The target is the Rap1a immunity protein domain-containing protein from Comamonas.

Target sequence: MKTFISILMLLACGAVAAQPAPKLNERLLRAALEDSLKDADSAKFKNIRYKPSEVGLWKMCGQVNAKNGYGAYSGFERFIGFAIKNQGEPLQYLVLSIGEAAESLCAKDGLN

Starting nanobody, numbered sequentially along the chain: EVQLVESGGGLVQAGGSLRLSCVASGIDIDGAAIAWYRQPPGNERDWVATIIRRSKEYADSVKGRFTVSRDNAKNTLYLQMNSLEPEDTATYYCWDIRRKIWGQGTLVTVSS

Predicted structure:
């Protein structure tokens, strides 16, 4: 009985990866993509997927479609990045890559 | 003013090893989200590796050969490159993902 309780307490300490991803904030995501897109304010998103990496950190994949330099939408592209939410701090997005490299990286993690 | 300065590049024979440094000033490397990129001659910049907190990710082309690490006392990020191939020839850059700041780059040439 006592040994069983000690084992259960150790297993409970290892459950940090189950934390749910934060609610999507499209305004902040557009801001994180501003340097990667011609018109980030026009960005449309779909298929946003998350994978926990550690407490308060998720790998994030999704698709984005924004107006190009001619003011036209030309299709959805894959992006990969991170969502960061530390307790008591604002939500942050970091964008690592957009396009073909992101397709490969997202597919590798089953986040396509 | 935030700056990243890469060093440690040079000429090395195939199969050799090299350690690149990325020295940060104006920020604390411990809290930074940093990626390594490389630009082969005549090509676009390619992602190599990322470190955010304890989480490390590598491009498939370098996985098992390259290792990223931090030295918080020296405010420095390292890229250890082993089993180098001629295809690893590139200018290597460190990049602060959040602040979108690039270093100046350090040239690595791998000869056959």
């Amino acid at each position: 009985m006592k040994t069983f309780i000690s084992i259960l307490m150790l297993l409970a300490c290892g459950a940090v990866a189950a934390q749910p991803a934060p609610k999507l904030n499209e305004r902040l995501l557009r801001a994180a993509l501003e340097d990667s897109l011609k018109d980030a304010d026009s960005a449309k998103f779909k298929n946003i997927r998350y994978k926990p990496s550690e407490v308060g950190l998720w790998k994030m994949c999704g698709q984005v479609n924004a107006k190009n330099g001619y003011g036209a939408y030309s299709g959805f592209e894959r992006f990969i990045g991170f969502a960061i939410k530390n307790q008591g701090e604002p939500l942050q997005y970091l964008v690592l890559s957009i396009g073909e490299a992101a397709e490969s990286l997202c597919a590798k993690d089953g986040l396509n | 003013e935030v700056q990243l300065v890469e060093s440690g590049g040079g000429l090395v024979q195939a199969g050799g090893s090299l350690r690149l440094s990325c020295v940060a000033s104006g920020i604390d490397i411990d809290g930074a989200a940093i990626a390594w990129y490389r630009q082969p001659p005549g090509n676009e910049r390619d992602w190599v590796a990322t470190i955010i907190r304890r989480s490390k990710e590598y491009a498939d082309s370098v996985k098992g050969r390259f290792t990223v690490s931090r030295d918080n006392a020296k405010n420095t990020l390292y890229l250890q490159m082993n089993s180098l191939e001629p295809e690893d020839t590139a200018t290597y850059y460190c990049w602060d993902i959040r602040r979108k700041i690039w270093g100046q780059g350090t040239l690595v040439t791998v000869s056959s």

All structures and binding changes described here were computed, and none was checked by experiment.

The first variant, I52F in the binder's CDR2, was predicted to diminish binding relative to the starting design, which served as the initial reference. Ile52 had rested against the target's Leu57 and Phe82. The phenyl ring kept those contacts and reached the target's Ile84 and Leu94 too, but the binder's Trp47 lost its packing against target Leu96. The extra bulk may have shifted the fit elsewhere, and the mutation was dropped.

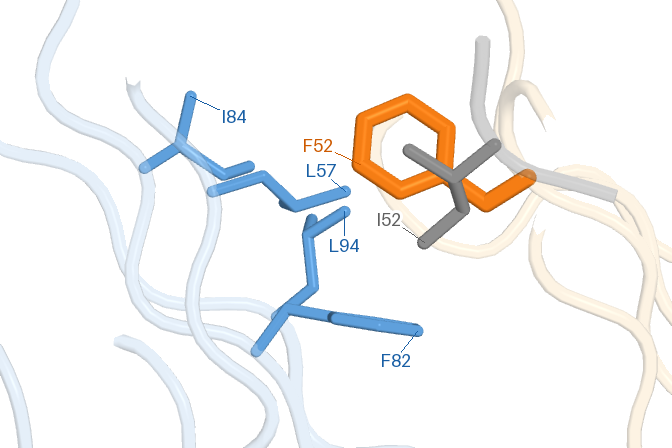
I52F beside target Leu57, Phe82, Ile84 and Leu94, with the old side chain in gray, the new one in orange and target residues in blue. Dashes in these pictures mark polar contacts in a single prediction; the discussion ignores those that don't recur across predictions.

With I52L/R53Y, computed binding went down. In the reference, the binder's Arg53 lay against target Glu54, formed a salt bridge with it, and hydrogen-bonded to the target's Asn86 and Val55 backbone. The variant could not be placed reliably on the target, so its contacts were unknown, and the loss could not be assigned to either mutation.

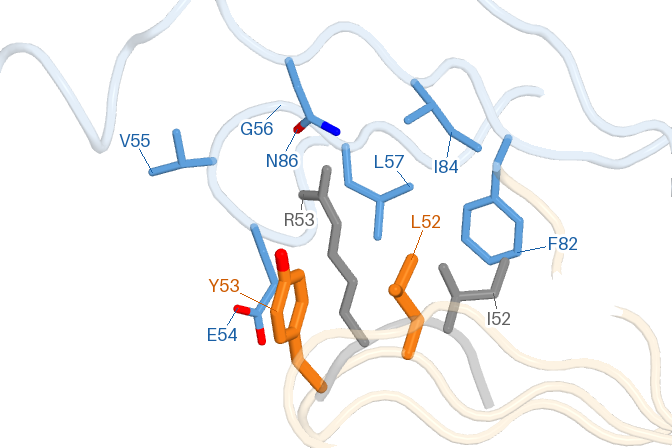
I52L/R53Y near target Glu54, Val55, Leu57, Phe82 and Asn86.

R53Y/R54N left predicted binding about where it was. Tyr53 gave up arginine's links to target Glu54 and Val55, but kept a hydrogen bond to target Asn86 and leaned on the neighboring Ile84, which may have compensated. The binder's Asn54 still bonded to target Glu54 through its own backbone, an interaction that needs no particular side chain. The reference stayed the same.

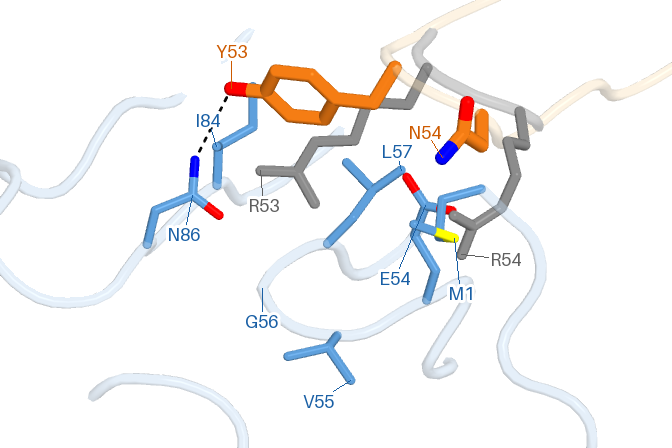
R53Y/R54N with target Glu54, Val55, Ile84 and Asn86.

R53N on its own sent computed binding sharply down. No trustworthy model of the complex emerged, so any explanation is an inference. Asparagine is uncharged and much shorter than arginine or tyrosine, and it may have been unable to reproduce either one's contacts around the target's Asn86.

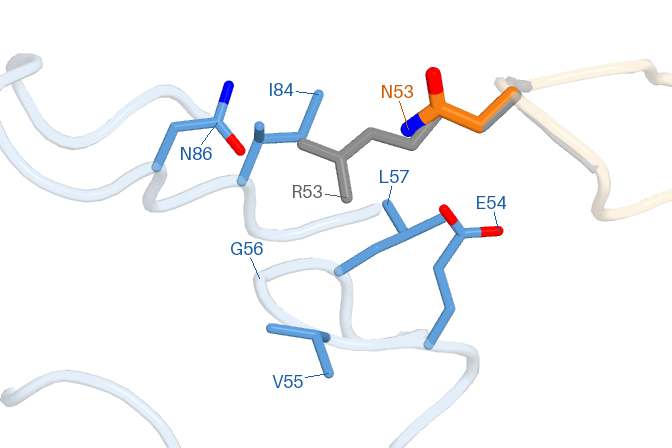
R53N laid onto the earlier design's pose, near target Glu54, Val55 and Asn86.

Pairing mutations in CDR2 and CDR3, R54T/R98S made little difference to computed binding. Thr54 added a side-chain hydrogen bond to target Glu54, while the binder's Arg53 lost its salt bridge to that residue. Arg98 had bonded to target Gln92 and rested on target Leu94, whereas the small serine hardly reached either. Gains and losses may have canceled, and neither mutation was kept.

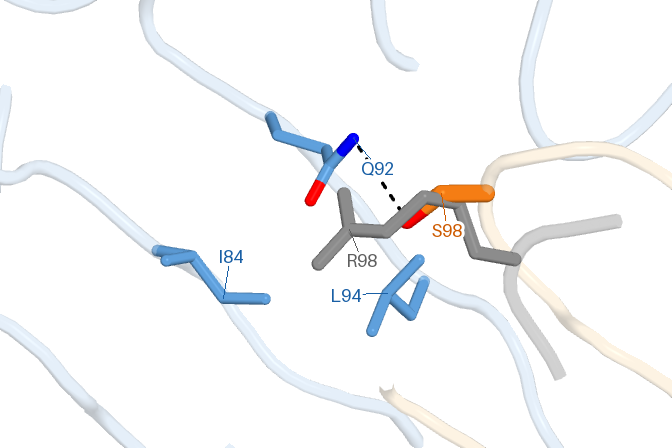
R98S beside target Ile84, Gln92 and Leu94.

Y58H was predicted to leave binding essentially unchanged. The binder's Tyr58 only grazed target Lys108, and histidine only grazed target Leu105. With neither ring making a substantial contact, this CDR2 position seemed to contribute little, and the starting design remained the reference.

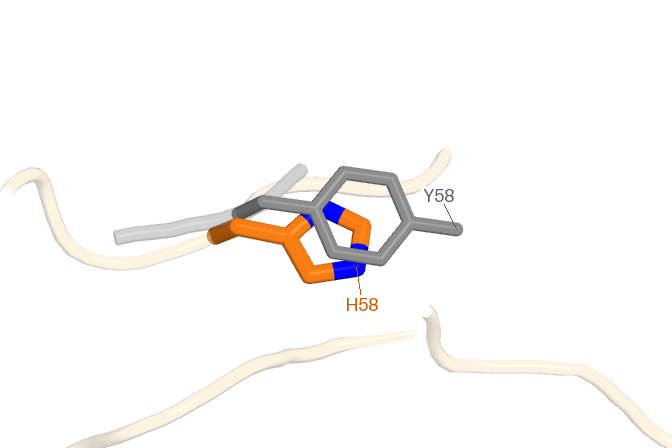
Y58H, with no target residue close enough to be drawn.

Computed binding fell with R53F/S55A. In the reference, the binder's Ser55 hydrogen-bonded to the target's Ser53 and Glu54, next to the polar contacts made by binder Arg53. Neither phenylalanine nor alanine has a side chain that can form such bonds. That offered a plausible explanation, but the variant's position on the target was too uncertain to confirm it.

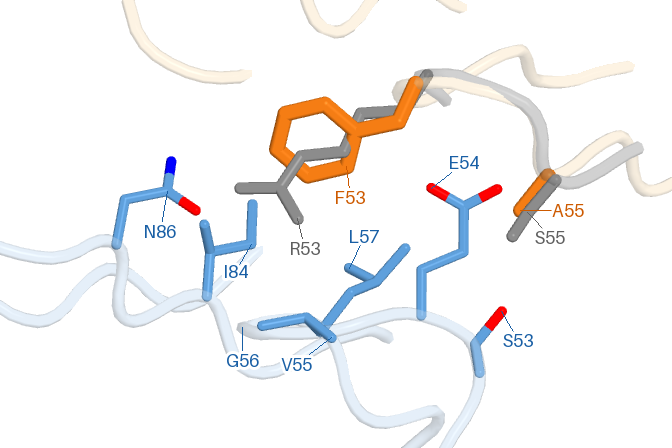
R53F/S55A near target Ser53, Glu54, Val55 and Asn86.

I97Y, in CDR3, was predicted to boost binding and became the new reference. Tyrosine sat against target Leu94, just as isoleucine had, but packing grew elsewhere: the binder's Ile52, Ser55 and Glu57 met the target's Ile84, Phe82 and Leu96, respectively. Some hydrogen bonds disappeared, including that from binder Tyr37 to the backbone of target Leu96. The ring may have helped indirectly, by changing how the nanobody settled onto the target's hydrophobic strands.

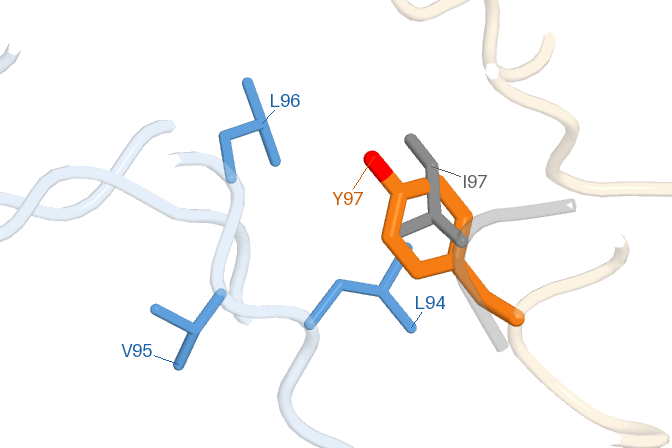
I97Y alongside target Leu94, Val95 and Leu96.

On that background, I29V/S55T raised computed binding, and both mutations were carried forward. Ser55 had bonded to target Ser53 and touched target Phe82. Threonine preserved these contacts, added side-chain and backbone hydrogen bonds to target Glu54, and reached target Leu57. The binder's Tyr37 also regained its bond. A hydroxyl paired with a methyl group plausibly suited this border between polar and greasy surface. Position 29, in CDR1, made no lasting target contact before or after, though a contribution from it could not be excluded.

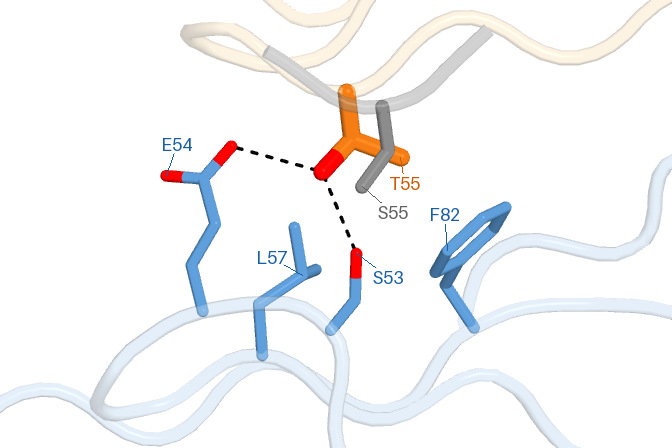
S55T among target Ser53, Glu54, Leu57 and Phe82.

R53K lowered predicted binding. Like arginine in the reference, lysine lay against target Glu54 and hydrogen-bonded to the target's Val55 backbone and Asn86, so the contacts did not explain the drop. A positive charge at this binder position was apparently not enough.

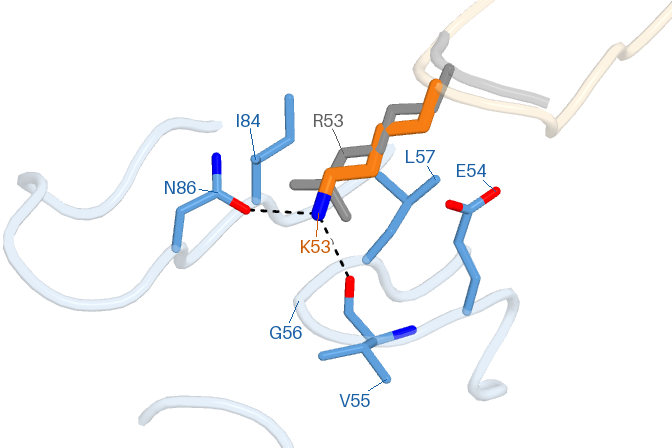
R53K next to target Glu54, Val55 and Asn86.

For I52L/R54Y, the prediction was diminished binding. Leu52 stayed on the target's Leu57 and Phe82 but traded Leu94 for Ile84. Tyr54 kept the backbone bond to target Glu54, while packing replaced the salt bridge that binder Arg54 made in this reference. Either the altered hydrophobic fit or the lost charge pairing could have been responsible.

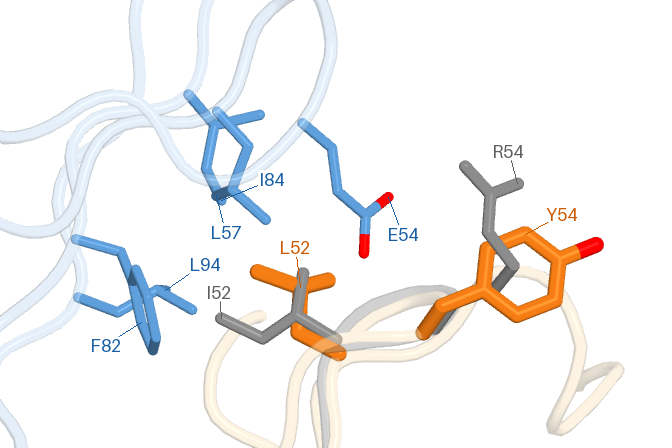
I52L/R54Y with target Glu54, Leu57, Phe82, Ile84 and Leu94.

R53S/Y97V brought a steep fall in computed binding. Serine bonded to target Glu54 but no longer reached the target's Val55 or Asn86. Valine still touched target Leu94, although the binder's Ile52 lost contact with that residue and binder Trp47 came away from target Ser97. Both side chains had shrunk at positions already shown to be sensitive, so both may have contributed.

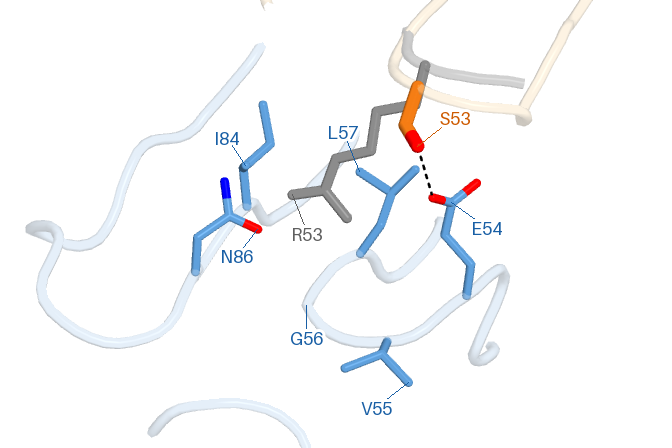
R53S near target Glu54, Val55 and Asn86.

When I52L/Y97L was tried, computed binding went down. Leu52 again exchanged target Leu94 for Ile84. Leu97 touched target Leu96 as well as Leu94, while the binder's Lys100 lost its salt bridge to target Glu34. Every variant containing I52L had fared worse than its reference, suggesting a preference for isoleucine's shape, though that mutation was never tested alone.

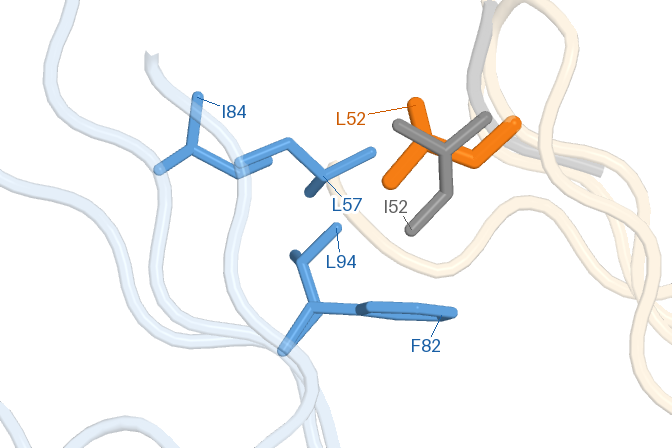
I52L beside target Leu57, Phe82, Ile84 and Leu94.

With I34L/R98F, computed binding went up, and the variant took over as the reference. By this stage the binder's Arg98 only brushed target Gln92, whereas phenylalanine lay against the target's Ile84, Gln92 and Leu94. An aromatic ring probably suited this largely nonpolar patch better than a flexible, charged chain. Binder position 34, in CDR1, had no persistent target contact with either residue, but its effect was not separated from that of Phe98.

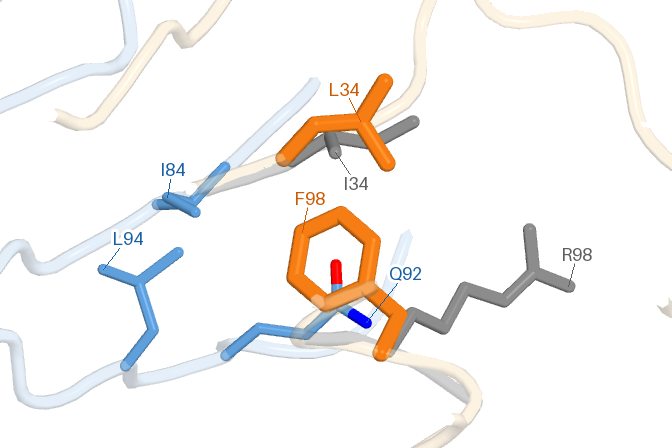
I34L/R98F with target Ile84, Gln92 and Leu94.

T55L/F98H was predicted to diminish binding greatly. Leu55 kept the contact with target Phe82 but lost threonine's hydrogen bonds to the target's Ser53 and Glu54, and the backbone bond from binder Arg54 vanished as well. His98 offered a hydrogen bond to target Gln92 in place of phenylalanine's broad packing. The likely problem was a mismatch at both sites, with a greasy residue facing polar partners and a polar one facing a greasy patch.

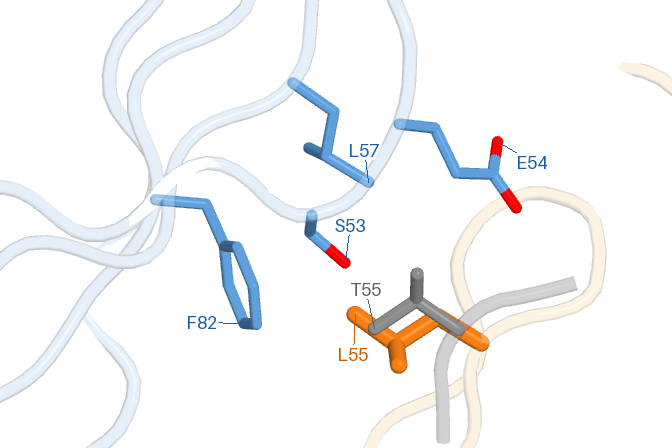
T55L among target Ser53, Glu54, Leu57 and Phe82.

The mutation Y97W reduced computed binding. Tryptophan spread from target Leu94 onto Val95 and Leu96, but the binder's Trp47, Glu57 and Trp95 lost their packing against the target's Ser97, Leu96 and Asp35, respectively. As with I52F, a larger side chain seemed to gain local contact at the expense of the wider interface.

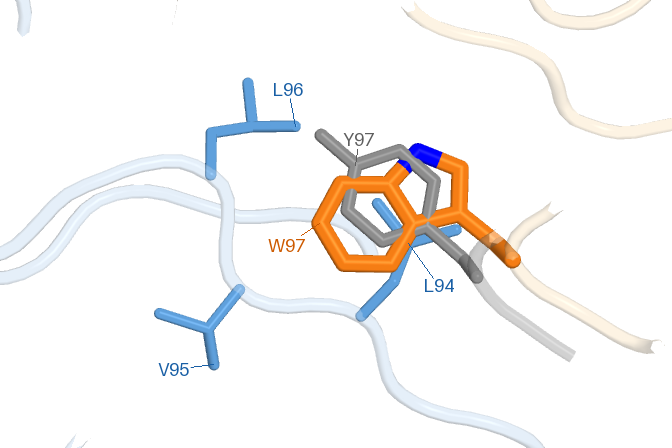
Y97W alongside target Leu94, Val95 and Leu96.

T55N/K100W produced a large drop in predicted binding. Asn55 retained side-chain bonds to the target's Ser53 and Glu54 and still touched Phe82, but its backbone bond to Glu54 was gone. In CDR3, Lys100 had formed a salt bridge with target Glu34 and bonded to the backbone of target Ala31. Tryptophan merely lay across the target's Ala31, Ala32, Glu34 and Asp35. Removing a positive charge from this acidic stretch probably hurt, although the blame could not be divided between the mutations.

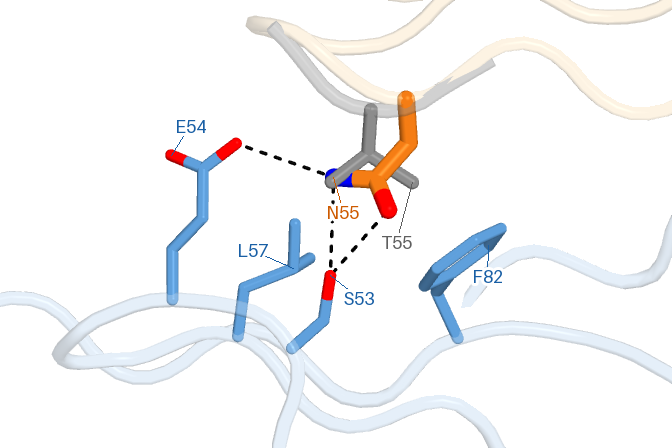
T55N near target Ser53, Glu54, Leu57 and Phe82.

The best design overall was the reference established by I34L/R98F. It carried I29V/I34L/S55T/I97Y/R98F, had a confidently modeled interface, and was predicted to bind far better than the starting nanobody.

Final sequence: EVQLVESGGGLVQAGGSLRLSCVASGIDVDGAALAWYRQPPGNERDWVATIIRRTKEYADSVKGRFTVSRDNAKNTLYLQMNSLEPEDTATYYCWDYFRKIWGQGTLVTVSS

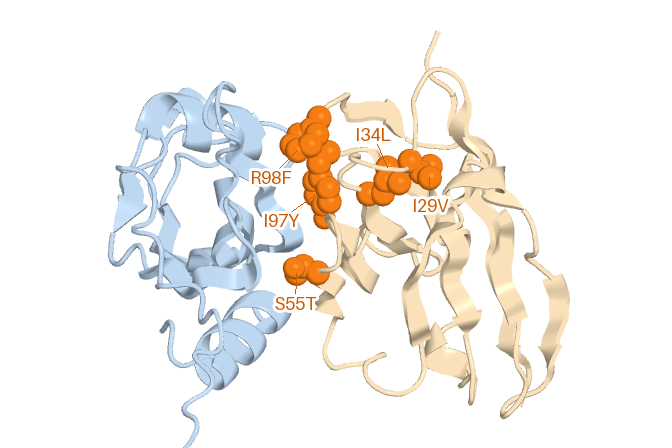
The whole final complex, with the target in pale blue, the binder in pale orange and side chains that differ from the start as orange spheres.

Taken together, the predictions favored a binder that covered the target's hydrophobic strands, around Leu57, Phe82, Ile84 and Leu94, with well-fitted side chains: isoleucine at binder position 52, tyrosine at 97 and, probably, phenylalanine at 98. At the polar edge formed by the target's Ser53, Glu54 and Asn86, they favored arginine at binder position 53 and threonine at 55, although tyrosine at 53 was tolerated alongside R54N.

Around that center, the best design kept salt bridges from the binder's Glu57, Asp60 and Lys100 to the target's Lys59, Lys108 and Glu34, respectively, while framework residues Tyr37 and Trp47 engaged target Leu96. Of these binder residues, only Lys100 was ever mutated. Binder positions 54 and 58 appeared more forgiving.

The predictions argued against short side chains or lysine at binder position 53, and against oversized rings such as phenylalanine at 52 or tryptophan at 97, even when they touched more of the target. Paired mutations also cautioned against leucine at 52 and against losing the hydroxyl at 55 or the positive charge at 100.